# Redesigning a minibinder against flavodoxin

The starting design is a 90-residue minibinder that lays two helices across the surface loops of a Bacillales flavodoxin.

Target sequence: MRNILIAYTSMTGNTEELAEIAKVVLTGRGFDVTVKTFDAEAIAAKEFLAYDGILFGTYTYDDGNLPYEIEETYDDLDTVSFTDKVVGVFGSGDSCYYEFCHATDLMAEKFTEVGAHVVDSIVKVDLDAQQADVDRMQAMVNMFCDAIDQRLEDSCA

Starting design: NEEEERILSELVDIMFDFLRLIREVKDAEAKKELLESFRRAKQLQIEMRKYAKAGLTEEFERDREEYRRIGRRITRRLERLLGRRLDFNL

Predicted starting complex, target first:
Amino acid sequence: MRNILIAYTSMTGNTEELAEIAKVVLTGRGFDVTVKTFDAEAIAAKEFLAYDGILFGTYTYDDGNLPYEIEETYDDLDTVSFTDKVVGVFGSGDSCYYEFCHATDLMAEKFTEVGAHVVDSIVKVDLDAQQADVDRMQAMVNMFCDAIDQRLEDSCA
Amino acid sequence: NEEEERILSELVDIMFDFLRLIREVKDAEAKKELLESFRRAKQLQIEMRKYAKAGLTEEFERDREEYRRIGRRITRRLERLLGRRLDFNL
């Protein structure tokens, strides 16, 4: 079905900008894209099961903690299985803190623990995205798309 | 402009402080209500950044006034719930 959820939380709009880049790449590759933000509503872990792939974006709190907006969903992921899902993780932070973009690492670890194939390229952007960051985001989303197409081909869809 | 960018920089720090303090709240219903107000304040702060980039000063100031109302409400609620004096310069 090639059905993708982009789910994110943003503090200043920087993570939201990355999500917009992802939407453009996915749409250009012919995927069905749904965008949801924790900034507008809660997104339950079970909702992710309706999608072939998830692009998950988060900002990082200044001591490396998860944003409050995603804590419940993070915990609830333990109750679902992602063995048939591809996940890409991205986010923004401030490199002045030693736990730079640590929330993205926590989310990637959680998705891996619950069985997802997590794309081996977490996009971590320091403050506002520069052209090199845009290029890395586009590259990660293309890797994500390739991984989904490979899994669908392997399943004899 | 420079003034709008200075305001936005200070607001980001305040937003992180709000989030840290809301995490300390133990009353589940109060925390939920604070999170709803925080989400609205965050939306306004993000919109203000977009207006600042576009040079839309009147729209920026309109959202800032609403942000200040919400921020003062969050501050007062946190002071009561945590037993702590908070002094945020909005």

On the binder's first helix, F16 and L19 rest against target M11, Y59, Y61 and Y68. On its second, K42 forms salt bridges with target D39 and E69, and K50 with target E16.

All structures and outcomes here are computed, with no measurements behind them. Each round modifies the best design so far, called the reference.

## Round 1: L to V at position 19, K to M at 42, K to N at 50

Hypothetically, would these substitutions give a worse binder or a better one?

Prediction: Far worse.

The variant cannot be placed reliably on the target. Removing two lysines that paired with target acids is a plausible cause.

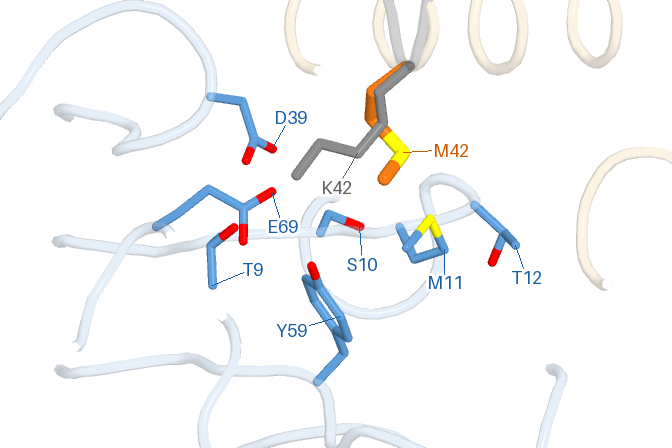
K to M at position 42, overlaid on the reference pose near target D39 and E69 (old side chain gray, new orange, target blue). In every panel, a dashed line is a polar contact in that particular model; the text counts only contacts that most of the models share.

## Round 2: R to A at position 20, K to F at 42, I to T at 46

How is the bound state affected?

Prediction: It is greatly destabilised.

No dependable arrangement emerges. Phenylalanine cannot replace binder K42's salt bridges, though the other substitutions may contribute.

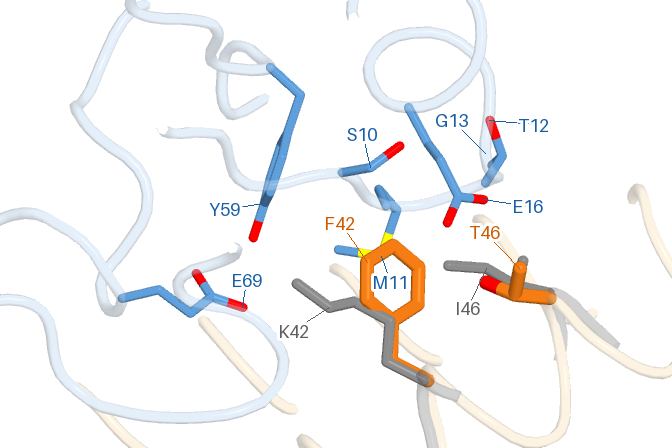
K to F at position 42 and I to T at 46, overlaid on the reference pose near target M11.

## Round 3: L to M at position 19, R to E at 23, I to E at 46

What is this likely to do to binding?

Prediction: Diminish it.

Binder M19 trades target Y68 for Y59, and binder E23 hydrogen-bonds to target Y61. Position 46 gives up packing against target M11, T12 and G13, and its new carboxylate sits near target D39, probably repelling it.

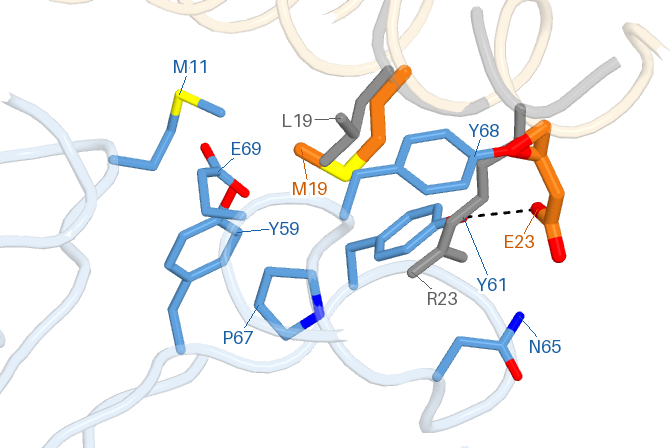
L to M at position 19 and R to E at 23, near target Y59, Y61 and Y68.

## Round 4: F to V at position 16, F to E at 38, R to L at 39

Is binding tightened or loosened?

Prediction: Greatly loosened.

The binder finds no convincing placement. Both phenylalanines lay against target M11, so lost hydrophobic cover may be responsible.

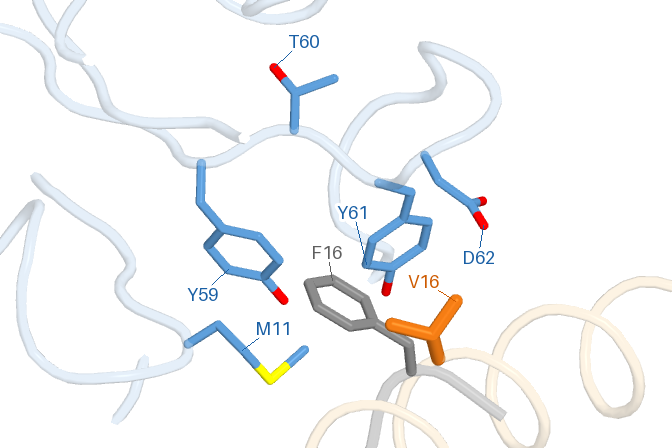
F to V at position 16, near target M11, Y59 and Y61.

## Round 5: R to Q at position 39, R to K at 49

Would this variant bind any differently from the reference?

Prediction: Yes, more strongly.

Both arginines only grazed the target. Binder Q39 now hydrogen-bonds to target Y68 and E69, while binder K49 hydrogen-bonds to target N14 and pairs with D128. The smaller polar groups apparently fit better, and both carry forward.

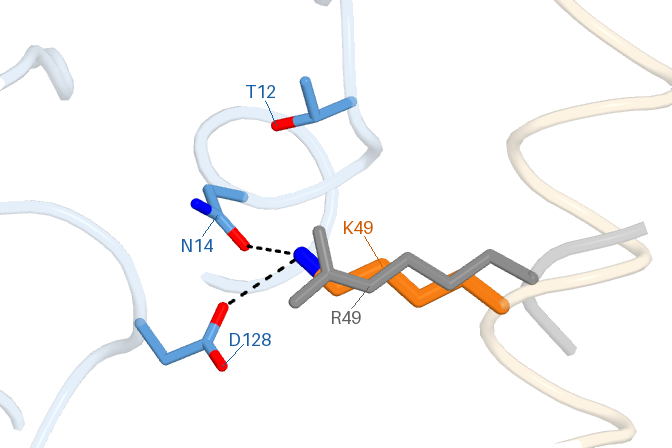
R to K at position 49, near target N14 and D128.

## Round 6: S to D at position 9, L to M at 19 and 35

Does this weaken or strengthen binding?

Prediction: It strengthens it.

The methionines keep the leucines' contacts with target tyrosines, and binder D9 has no steady partner. New backbone hydrogen bonds join binder F16 to target Y61 and binder K49 to target T12, perhaps because flexible methionines let the helices settle. All three substitutions are kept.

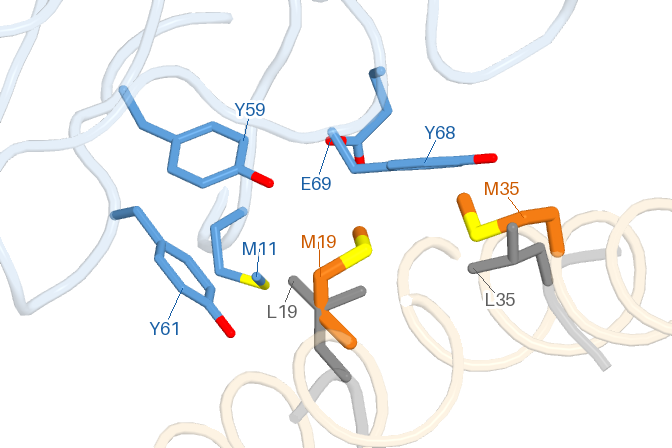
L to M at positions 19 and 35, near target Y61 and Y68.

## Round 7: M to L at position 19, Q to R at 39, Q to Y at 45

Hypothetically, is this a better or worse binder?

Prediction: Much worse.

Binder L19 loses target Y68, and binder R39 loses the hydrogen bond to target E69. Binder Y45 swaps a backbone hydrogen bond for contact with target T12. The three effects cannot be separated.

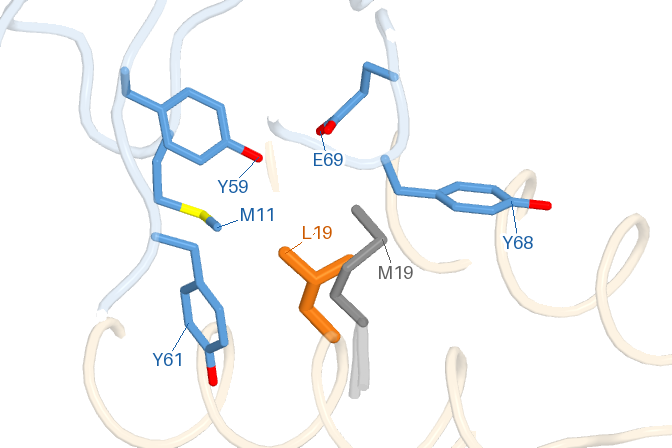
M to L at position 19, near target Y61 and Y68.

## Round 8: F to E at position 16, K to E at 42 and 50

What happens to the bound state?

Prediction: It is severely destabilised.

No credible complex results. Glutamates replace an aromatic contact and two lysines facing target acids, presumably turning attraction into repulsion.

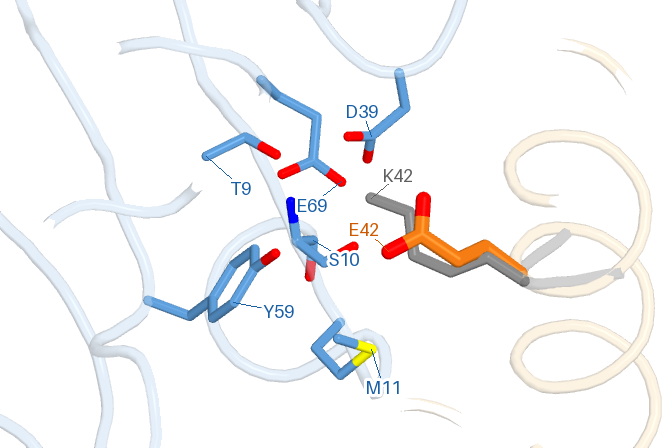
K to E at position 42, overlaid on the reference pose near target D39 and E69.

## Round 9: M to A at position 19, Q to R at 39, Q to F at 45, K to R at 49

What is the likely effect on binding?

Prediction: It is diminished.

Binder R49 adds a salt bridge to target E17, and binder F45 meets target T12. These seem outweighed by losses: the binder's small A19 misses target Y68, its R39 releases target E69, and two backbone hydrogen bonds to target Y61 disappear.

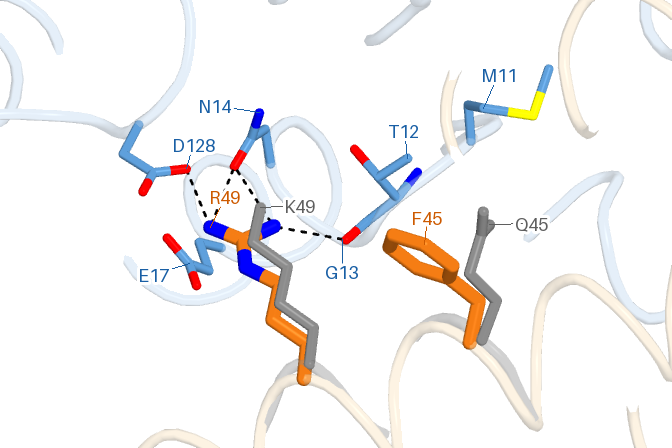
K to R at position 49 and Q to F at 45, near target T12, E17 and D128.

## Round 10: M to L at position 15, F to L at 16, R to V at 20, R to N at 23

Does the binder's hold tighten or loosen?

Prediction: It loosens considerably.

Binder L15 still touches target M11, but binder L16 loses target M11 and Y59. The arginines' salt bridges to target D62 and E71 also vanish, suggesting this helix needs reach and positive charge.

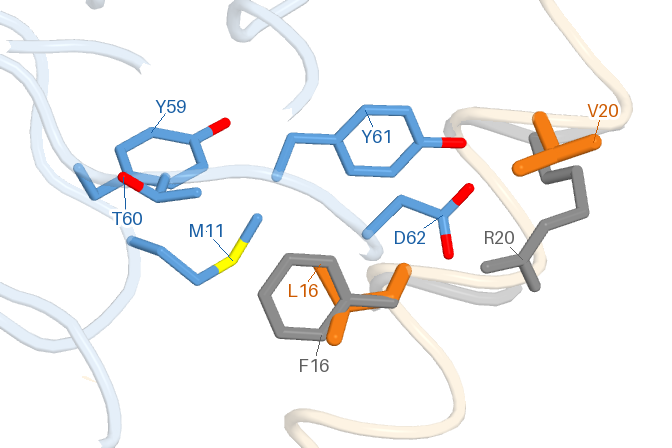
F to L at position 16 and R to V at 20, near target Y59, Y61 and D62.

## Round 11: R to M at position 20, K to Y at 49, K to E at 50

Would binding differ from the reference?

Prediction: Yes, it is far weaker.

Salt bridges to target D62, D128 and E16 all go. Binder M20 keeps its backbone hydrogen bond and binder Y49 leans on target T12, but neither offers acids a countercharge.

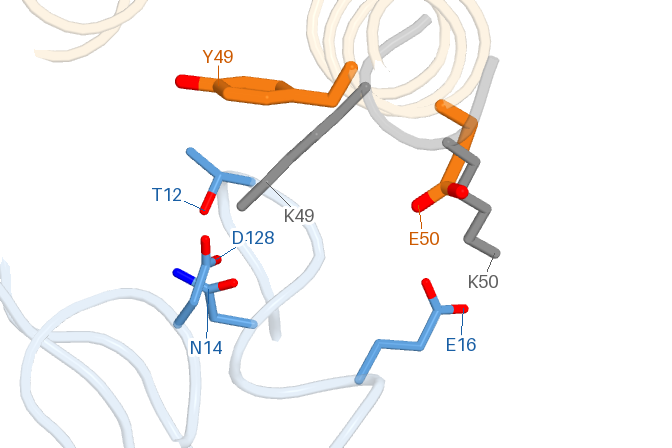
K to Y at position 49 and K to E at 50, near target E16 and D128.

## Round 12: D to E at position 17, Q to R at 43, Q to F at 45, L to R at 56

Is binding weakened or strengthened?

Prediction: Strengthened.

Previously unengaged, position 43 now forms a salt bridge with target E16. Binder F45 exchanges a hydrogen bond to target M11's backbone for packing against T12. Either could help, while binder E17 and R56 make no lasting contact. All four enter the reference.

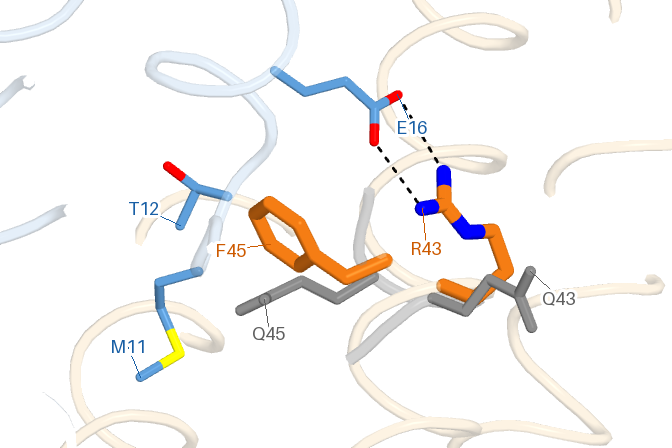
Q to F at position 45 and Q to R at 43, near target T12 and E16.

## Round 13: E to D at position 17, M to L at 35, Q to R at 39, F to Q at 45

With these starting residues restored, would the binder be worse at holding the target, or better?

Prediction: Far worse.

Binder Q45 regains its hydrogen bond but leaves target T12, and positions 35 and 39 both lose target E69. Every return to binder R39 has cost that contact, hinting that glutamine fits better despite being uncharged.

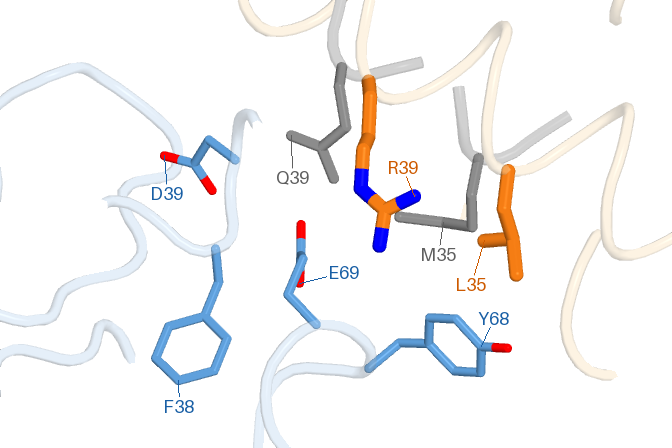
Q to R at position 39 and M to L at 35, near target Y68 and E69.

## Round 14: A to L at position 41, K to R at 50

How does the bound state respond?

Prediction: It is essentially unaltered.

Binder L41 has no steady target partner. Binder R50 pairs with target E16 and E20, where the reference lysine only brushes E16. The contacts do not explain the lack of gain, and the reference stays.

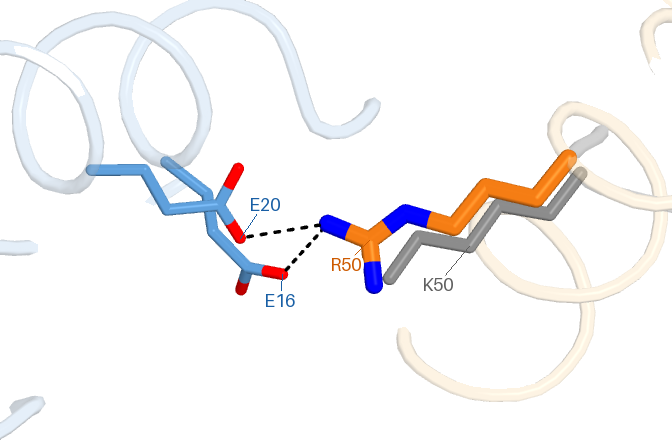
K to R at position 50, near target E16 and E20.

## Round 15: F to W at position 16, K to V at 31, R to E at 43

What are these substitutions likely to do to binding?

Prediction: Diminish it sharply.

Binder W16 and V31 preserve their predecessors' packing, but binder M19 loses target Y68. Reversing the charge at position 43 breaks the salt bridge to target E16, a plausible contributor.

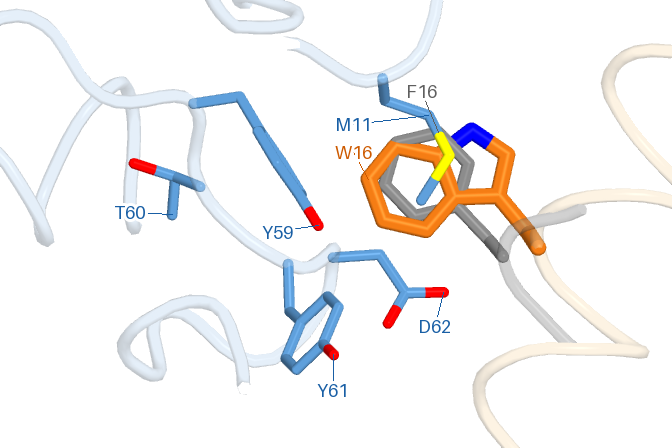
F to W at position 16, near target M11, Y59 and Y61.

## What this flavodoxin wants

The best design comes from round 12 and combines its substitutions with those of rounds 5 and 6. It is predicted to bind far better than the start, with a confidently modelled interface.

Final design: NEEEERILDELVDIMFEFMRLIREVKDAEAKKELMESFQRAKRLFIEMKKYAKAGRTEEFERDREEYRRIGRRITRRLERLLGRRLDFNL

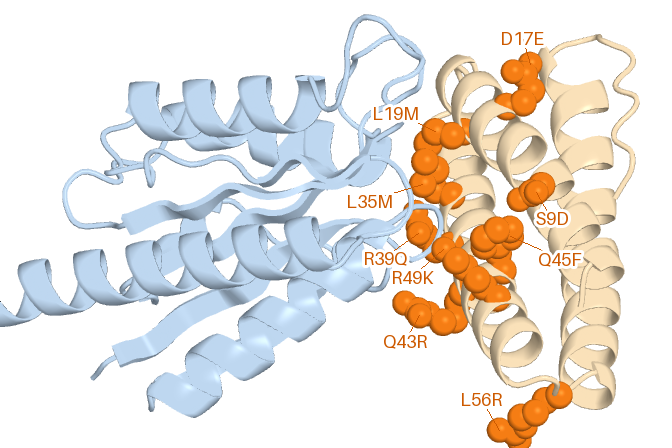
The final complex, with the target pale blue, the binder pale orange and changed side chains as orange spheres.

The predictions favor substantial hydrophobic side chains at the centre: binder F16, M19, M35 and F38 over target M11 and the tyrosines, and binder F45 and I46 against target T12.

Around them, they favor positive charges facing acids: binder R23, K42, R43 and K49 meet target E71, D39/E69, E16 and D128, respectively. Position 39 appears best served by glutamine, hydrogen-bonding to target E69.

Because substitutions came in groups, individual preferences remain inferences. Still, the predictions argue against shrinking binder residues 16 and 19, replacing binder K42, or pointing carboxylates at this acidic surface.